User: How can a binder grip a surface of helix, strand and loop where aromatic rings and prolines lie beside a charged glutamate? The target is a putative aspartyl protease from Alphaproteobacteria, and the starting design is a 91-residue minibinder.

Target: MPTLNYNRPDGLPIIEVGVRYHPLKGAAHPSGACPEKRVLALIDTGATHVVLKPNIVASLELPFAANMNNTVVGGGRHLVPSYAADIIFGTTTSFTVTDVLVLSQDLHGFDMLIGWDVLRFTDWQFNRDGSFSQTW

Starting binder: GIKIELENPDKFGEFLREEAEELAEAFEKREDVERIKLKITEAGQLLLYVYDEEDEVIFYYPIFAEEIKDPEDEDIKESIRESVEIVKEMV

Co-folded model of the target and the binder:
């Protein structure tokens, strides 16, 4: 079974992944290619969605997927945009997501959160010595 | 004020400038915005970029995510106006 092995020397499970433009129906990339960027991602079992810094979304010009409505106390609506991307582990293992959200630039030491929309596709093991692994 | 850049505005004339001015006014309530850009891509899409004073993108939104085949089309113009109103709600 393929396995990727990682370490978390600063305590947080931060790994390098690829984020690649994924063409949605009718939304070709302006360059005509599928650009990719390597980013630092926190593995976040407390999150559902992939979340990216706005400069990553913009630099790849990721295709818009949908606006998502939030209902707030008092009946107001707060719209948040979502985007599509391929998330690449290692060199060749990729997963497509279409509900990538954008986070403000408060992140330190990483560019991205990976939640259960991606985490559910592979097995994860976290060891007390600071190592962790991904198996599929 | 907030600087406005139009990239490849060829066929829209005053319409894009008017929409950009409306967006710039909305973003003035954010202290971190230095410049906005509306770009028509080679694929004919209309994209919004918002920059801080360090030239980092802090907001990105596809105002019209499909190829704009006819910039005089009133349905396209109305869709752009609706997207601008959505962005103003996000700011």
């Amino acid at each position: 079974m393929p396995t990727l092995n990682y370490n978390r020397p600063d305590g947080l499970p931060i790994i390098e992944v690829g984020v690649r433009y994924h063409p949605l129906k009718g939304a070709a990339h302006p360059s005509g290619a599928c650009p990719e960027k390597r980013v630092l991602a926190l593995i976040d079992t407390g999150a559902t969605h992939v979340v990216l810094k706005p400069n990553i979304v913009a630099s790849l010009e990721l295709p818009f997927a949908a606006n998502m409505n939030n209902t707030v106390v008092g009946g107001g609506r707060h719209l948040v945009p979502s985007y599509a991307a391929d998330i690449i582990f290692g060199t060749t293992t990729s997963f497509t997501v279409t509900d990538v959200l954008v986070l403000s630039q408060d992140l330190h030491g990483f560019d991205m959160l990976i939640g259960w929309d991606v985490l559910r596709f592979t097995d994860w093991q976290f060891n007390r010595d600071g190592s962790f692994s991904q198996t599929w | 004020g907030i600087k406005i850049e139009l990239e490849n505005p060829d066929k829209f004339g005053e319409f894009l400038r008017e929409e950009a001015e409306e967006l710039a006014e909305a973003f003035e309530k954010r202290e971190d915005v230095e410049r906005i850009k509306l770009k028509i891509t080679e694929a004919g899409q209309l994209l919004l970029y918002v920059y801080d004073e360090e030239d980092e993108v802090i907001f990105y939104y596809p105002i019209f995510a499909e190829e704009i085949k006819d910039p005089e089309d009133e349905d396209i113009k109305e869709s752009i106006r609706e997207s601008v109103e959505i962005v103003k709600e996000m700011v």

Advisor: It has to cover the nonpolar groups while giving the polar ones partners. At the start, the binder's fourth strand lies against target Phe64, Pro81 and Tyr83, while its second and third strands meet target Glu61. All structures and binding effects here are computed, not measured. Each variant is built on the best design so far, called the template, and edits always refer to binder residues.

User: Does Tyr49Arg + Pro62Ala hold the target more firmly than the starting template does?

Advisor: No, less firmly, by prediction. In the template, binder Tyr49 rests against target Ala58 and hydrogen-bonds to target Glu61, while binder Pro62 meets the rings of target Phe64 and Tyr83. The variant has no reliable modelled placement, so its new contacts are unknown.

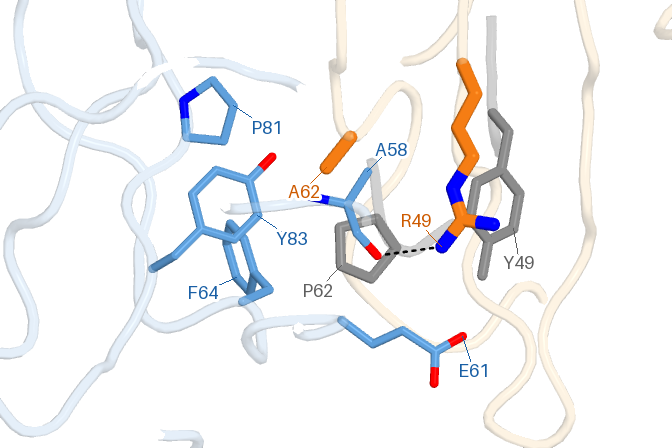
Tyr49Arg + Pro62Ala, with old side chains in gray, new ones in orange, and target residues including Ala58, Glu61, Phe64 and Tyr83 in blue. These views use one predicted model apiece and draw its polar contacts as dashes; some don't hold up in repeat predictions, and the text doesn't count them.

User: What's the binding outcome of Tyr49Lys + Ile58Glu?

Advisor: A predicted reduction. Lysine replaces the ring beside target Ala58 and Glu61, and glutamate puts a charge where binder Ile58 grazes target Pro54. Either could be costly, but there is no trustworthy structure to show how.

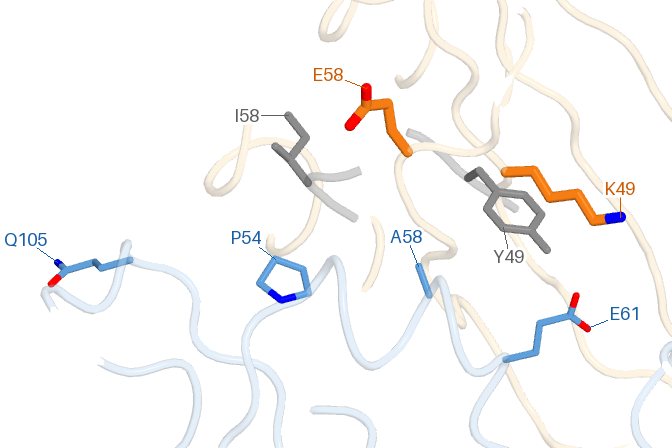
Tyr49Lys + Ile58Glu near target Pro54, Ala58 and Glu61.

User: How does Val57Ile + Pro62Glu compare with the template in affinity?

Advisor: It is predicted to fall far short. Binder Val57, in a loop, nestles against target Asn55 and Ala58. Isoleucine adds bulk there, while glutamate brings a charge toward target Phe64 and Tyr83. That may suit the rings poorly, though the variant's geometry is uncertain and the edits are not separated.

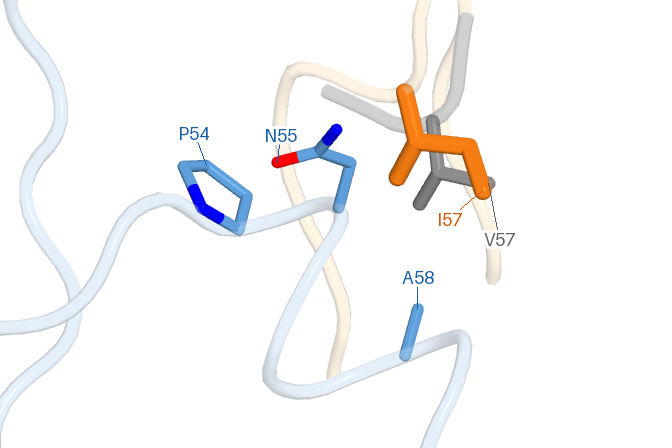
Val57Ile beside target Pro54, Asn55 and Ala58.

User: Does Ile40Gln + Glu42Lys + Pro62Ala leave the target more firmly bound?

Advisor: No, the computed binding is weaker. Binder Ile40 has no lasting target contact and binder Glu42 only brushes target Pro30, so just the proline sits squarely in the interface. The new arrangement is unresolved, and no single edit can take the blame.

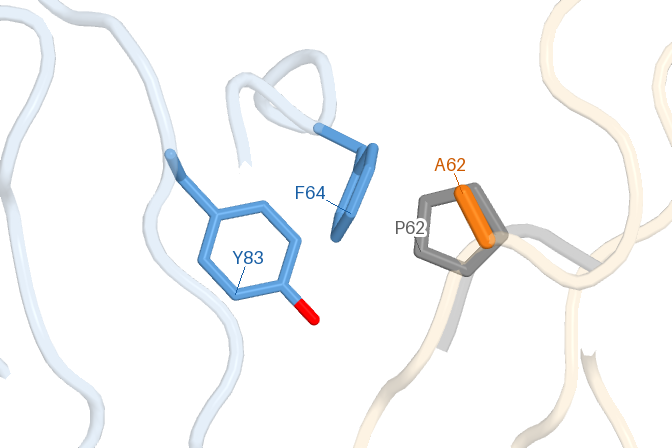
Pro62Ala beside target Phe64 and Tyr83.

User: What does Tyr49Glu + Tyr60Arg do to binding?

Advisor: It brings a large predicted reduction. Binder Tyr60 lies against target Val57, Ala58, Glu61 and Tyr83, with a backbone hydrogen bond to the last. No dependable complex emerges, but arginine may replace that ring poorly, and the new glutamate could repel target Glu61.

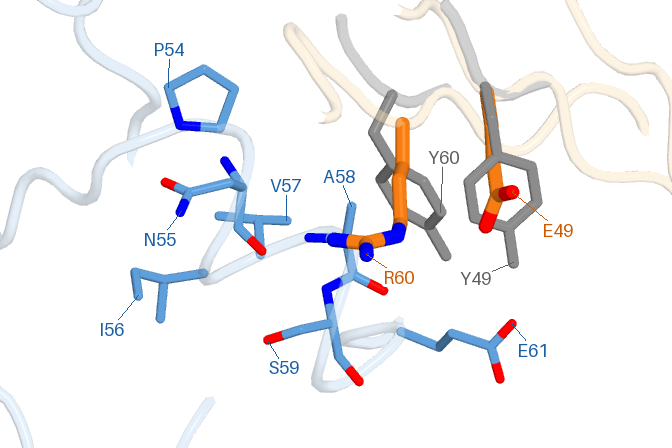
Tyr49Glu + Tyr60Arg laid onto the template's pose, near target Val57, Ala58 and Glu61.

User: How does the affinity of Glu56Arg + Tyr61Ala compare with the template's?

Advisor: It falls far below in the prediction. Binder Glu56 only skims target Asn55, whereas binder Tyr61 contacts target Phe64 and Pro81 and hydrogen-bonds to target Asn67. Losing both ring and hydroxyl is a plausible cause, although the variant cannot be placed with confidence.

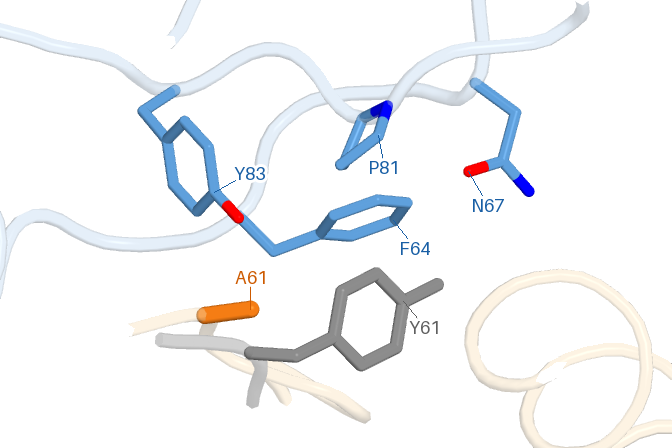
Tyr61Ala among target Phe64, Asn67, Pro81 and Tyr83.

User: Is the target held more firmly with Glu21Lys + Glu42Lys + Pro62Ala?

Advisor: No, it is expected to be held less firmly. Binder Glu21, in the first helix, makes no persistent target contact. Two charge reversals accompany the loss of the proline ring beside target Phe64 and Tyr83, and without a credible structure the cause stays open.

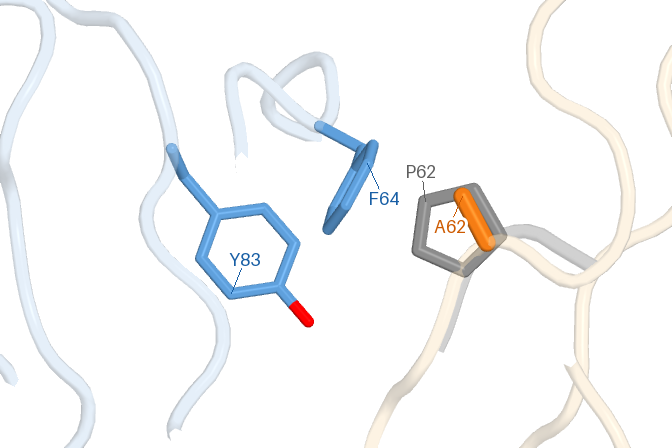
Pro62Ala with target Phe64 and Tyr83.

User: What's the outcome for Glu56Ile + Tyr60Arg?

Advisor: A large reduction in computed binding, with the new contacts undetermined. The glutamate has only a glancing contact with target Asn55, while the tyrosine spans the target's helix and Tyr83. Both variants containing Tyr60Arg fare very badly, which suggests that this broad packing matters.

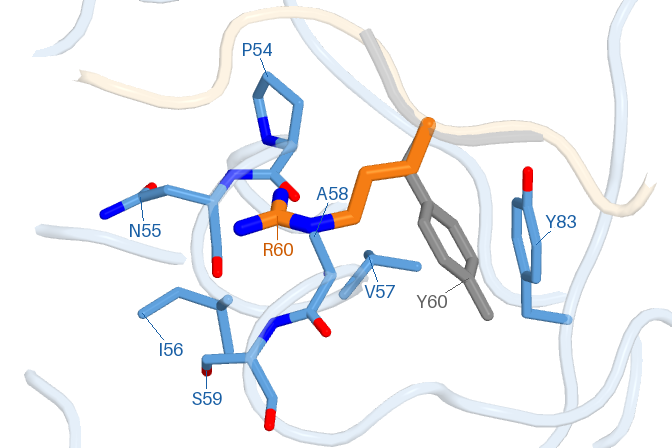
Tyr60Arg laid onto the template's pose, near target Val57, Ala58 and Tyr83.

User: Where does Glu42Val + Ile58Val + Pro62Tyr stand against the template?

Advisor: It matches it closely in predicted affinity, so the template stays. Binder Tyr62 lies against target Pro63 and Phe64, where proline meets Phe64 and Tyr83. Binder Val58 still grazes target Pro54, but binder Val42 loses touch with target Pro30, as does binder Leu47 with target Glu61. Gains and losses may cancel.

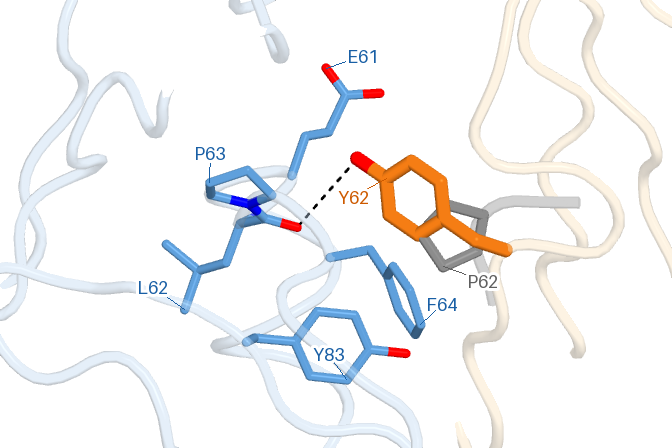
Pro62Tyr near target Pro63, Phe64 and Tyr83.

User: Does Tyr61Ser + Ala65Met give a firmer hold?

Advisor: No, the modelled hold is looser. Serine keeps a hydroxyl but probably lacks the size to cover target Phe64 and Pro81 or reach target Asn67. Binder Ala65 has no regular target partner, and the complex is too uncertain to say whether methionine finds one.

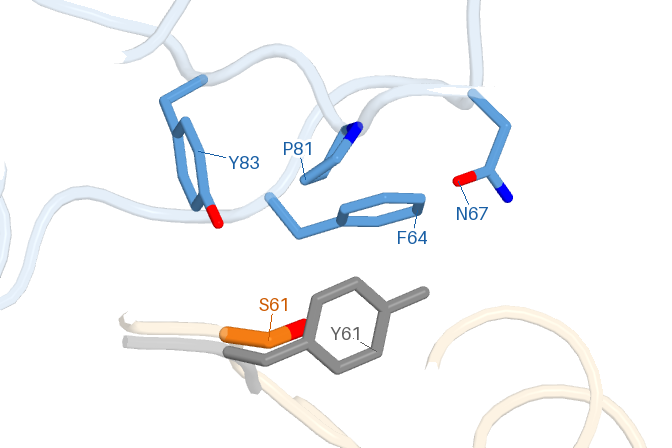
Tyr61Ser among target Phe64, Asn67, Pro81 and Tyr83.

User: What happens to binding with Val57Ala + Glu89Phe?

Advisor: No meaningful shift is predicted, and neither edit is kept. Binder Ala57 gives up target Ala58 but stays against target Asn55, adding a hydrogen bond between their backbones. Binder Phe89 settles onto target Leu79, which glutamate hardly reaches. These additions may offset the lost packing.

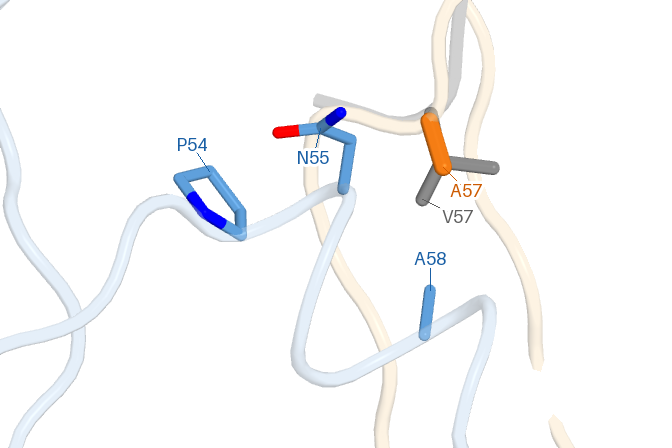
Val57Ala beside target Pro54, Asn55 and Ala58.

User: How does Ile58Leu + Tyr60Glu + Glu89Phe compare in affinity?

Advisor: It is predicted to fall far short of the template, with no convincing bound arrangement. Glu89Phe is tolerated in the previous variant, and Ile58Leu is a conservative swap near target Pro54. Suspicion therefore falls on Tyr60Glu, which trades a well-packed ring for a negative charge near target Glu61.

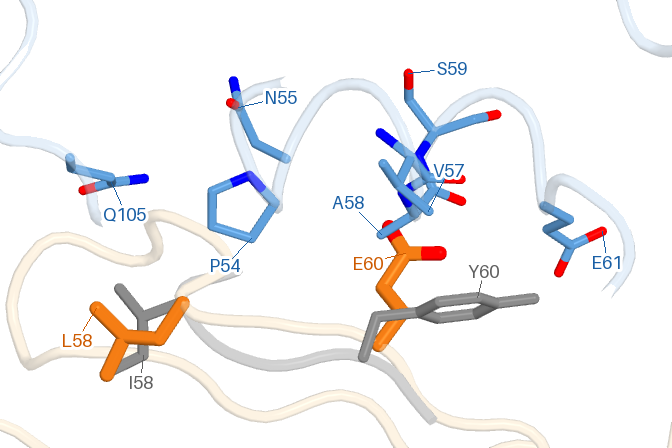
Ile58Leu + Tyr60Glu laid onto the template's pose, near target Pro54, Val57, Ala58 and Glu61.

User: I'm curious whether Glu42Lys + Pro62Ala + Phe64Pro binds the target more firmly.

Advisor: Yes, more firmly by prediction, and it becomes the template. Binder Pro64 rests against target Phe64, whereas the phenylalanine it replaces has no stable contact. Binder Ala62 lightly touches target Leu62, Phe64 and Tyr83, and binder Lys42 brushes target Pro30 as the glutamate does.

Glu42Lys + Pro62Ala also appears in two losing variants, which points toward Phe64Pro, although each of those carries another edit of its own. Proline may both stiffen the loop and offer a nonpolar face to the target's ring.

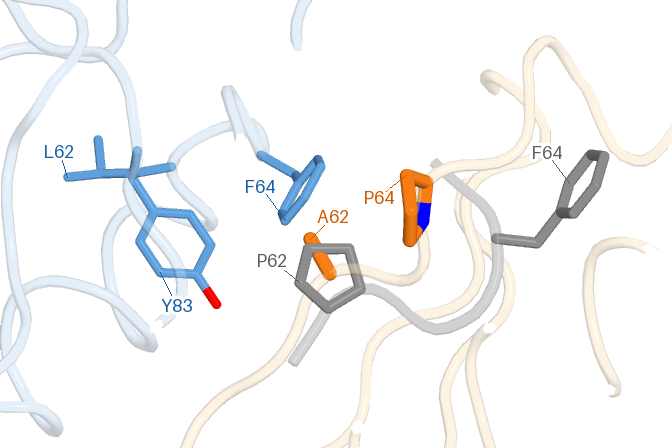
Pro62Ala + Phe64Pro beside target Leu62, Phe64 and Tyr83.

User: What's the binding outcome of Ile40Gln + Tyr49Arg on this template?

Advisor: A predicted improvement, and both edits carry forward. Like the tyrosine, binder Arg49 lies against target Ala58, but it adds a hydrogen bond to that residue's backbone and forms a salt bridge with target Glu61, where tyrosine offers a hydrogen bond. Binder position 40 still has no lasting contact.

Arginine's long, positively charged side chain is the likelier explanation, though it is not tested alone. Both edits appear in earlier losing variants, so the surrounding sequence seems to matter.

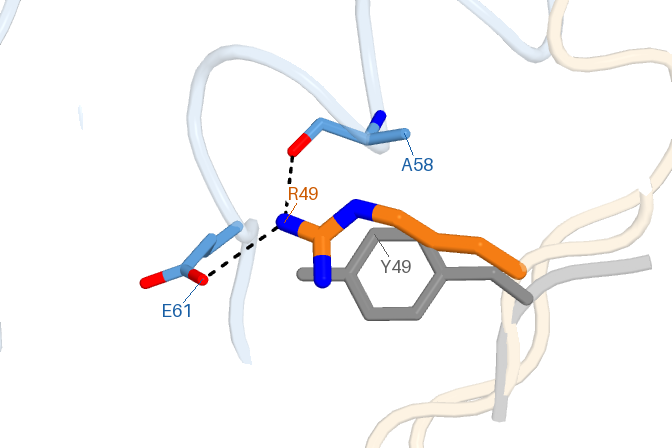
Tyr49Arg with target Ala58 and Glu61.

User: How does Glu56Lys + Pro64Ala compare with that template?

Advisor: It falls far short in computed affinity. Alanine removes the proline ring that meets target Phe64 and may loosen the loop, while lysine reverses a charge near target Asn55. The new contacts cannot be read reliably, and since every variant that changes binder Glu56 fares very badly, either edit could be responsible.

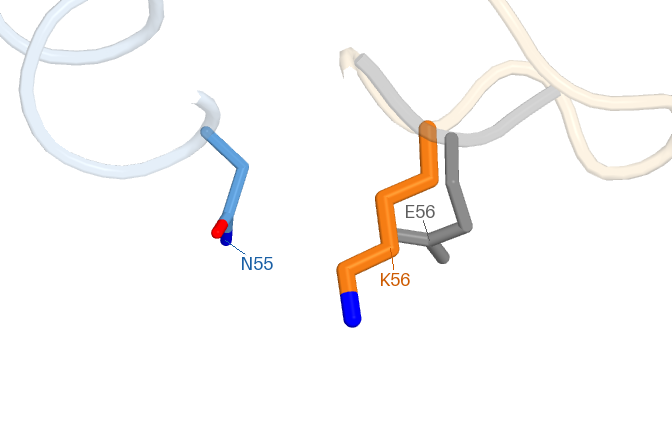
Glu56Lys beside target Asn55.

User: Does Ile2Leu + Ala65Lys tighten the hold on the target?

Advisor: No, it is predicted to weaken it. Both positions lie in binder loops, and neither keeps up a target contact before or after, so the contacts do not explain the result.

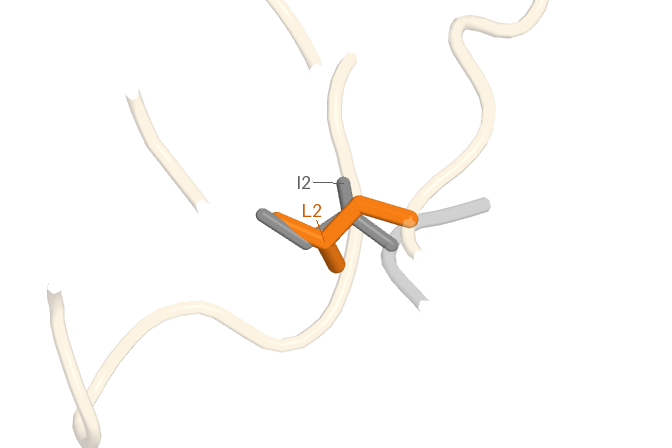
Ile2Leu, with no target residue close enough to be drawn.

User: What does Leu47Ala + Val91Ile do to binding?

Advisor: It gives a large predicted improvement and becomes the template. Binder Leu47, on the third strand, leans on target Glu61, yet neither new side chain makes a consistent target contact. The gains are nearby: binder Thr41 shifts from target Pro30 to Glu61, and binder Lys42 settles against target Pro30 and gains a backbone hydrogen bond to target Glu61. The smaller alanine may let these neighbors approach, though a contribution from Val91Ile cannot be excluded.

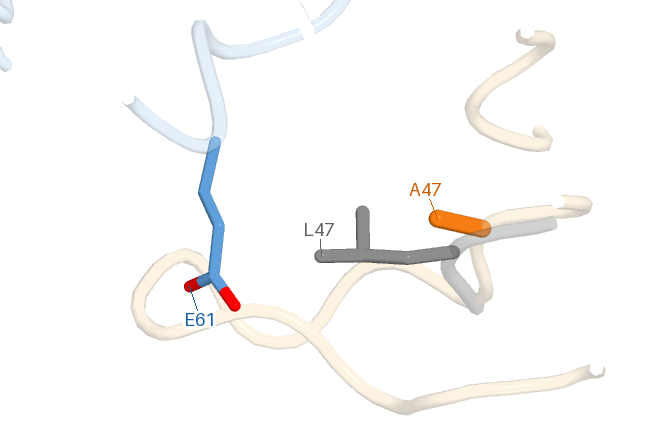
Leu47Ala beside target Glu61.

User: Which design is best overall?

Advisor: That last variant, whose predicted binding is far better than the start's and whose interface is modelled with confidence. It carries Ile40Gln + Glu42Lys + Leu47Ala + Tyr49Arg + Pro62Ala + Phe64Pro + Val91Ile.

Final binder: GIKIELENPDKFGEFLREEAEELAEAFEKREDVERIKLKQTKAGQLALRVYDEEDEVIFYYAIPAEEIKDPEDEDIKESIRESVEIVKEMI

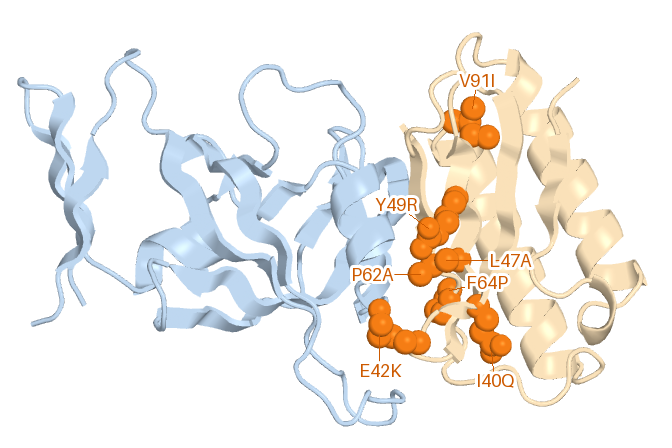
The whole final complex, with the target in pale blue, the binder in pale orange, and side chains that differ from the start as orange spheres.

User: What does this target want from a binder?

Advisor: The predictions favor positive side chains around target Glu61, which forms salt bridges with binder Lys39, Lys42 and Arg49 in the final complex. Binder Thr41 lies against it too, and a small residue at binder position 47 may leave them room.

They also favor aromatic rings on the fourth strand. Binder Tyr60 covers target Val57, Ala58 and Tyr83, while binder Tyr61 meets target Pro81 and hydrogen-bonds to target Asn67. Binder Ala62 makes a backbone hydrogen bond to target Tyr83, but alanine there appears in improved designs only alongside binder Pro64, which joins binder Gln45 against target Phe64. Nonpolar side chains complete the interface, with binder Val57 on the target's helix and binder Ile86 and Met90 on target Leu79 and Pro81, respectively.

The predictions argue against a charge at binder position 60, a small residue at 61, glutamate at 62, and replacing binder Glu56 or Pro64. Because every variant combines edits, these preferences are inferences about combinations, and any one edit may behave differently in another setting.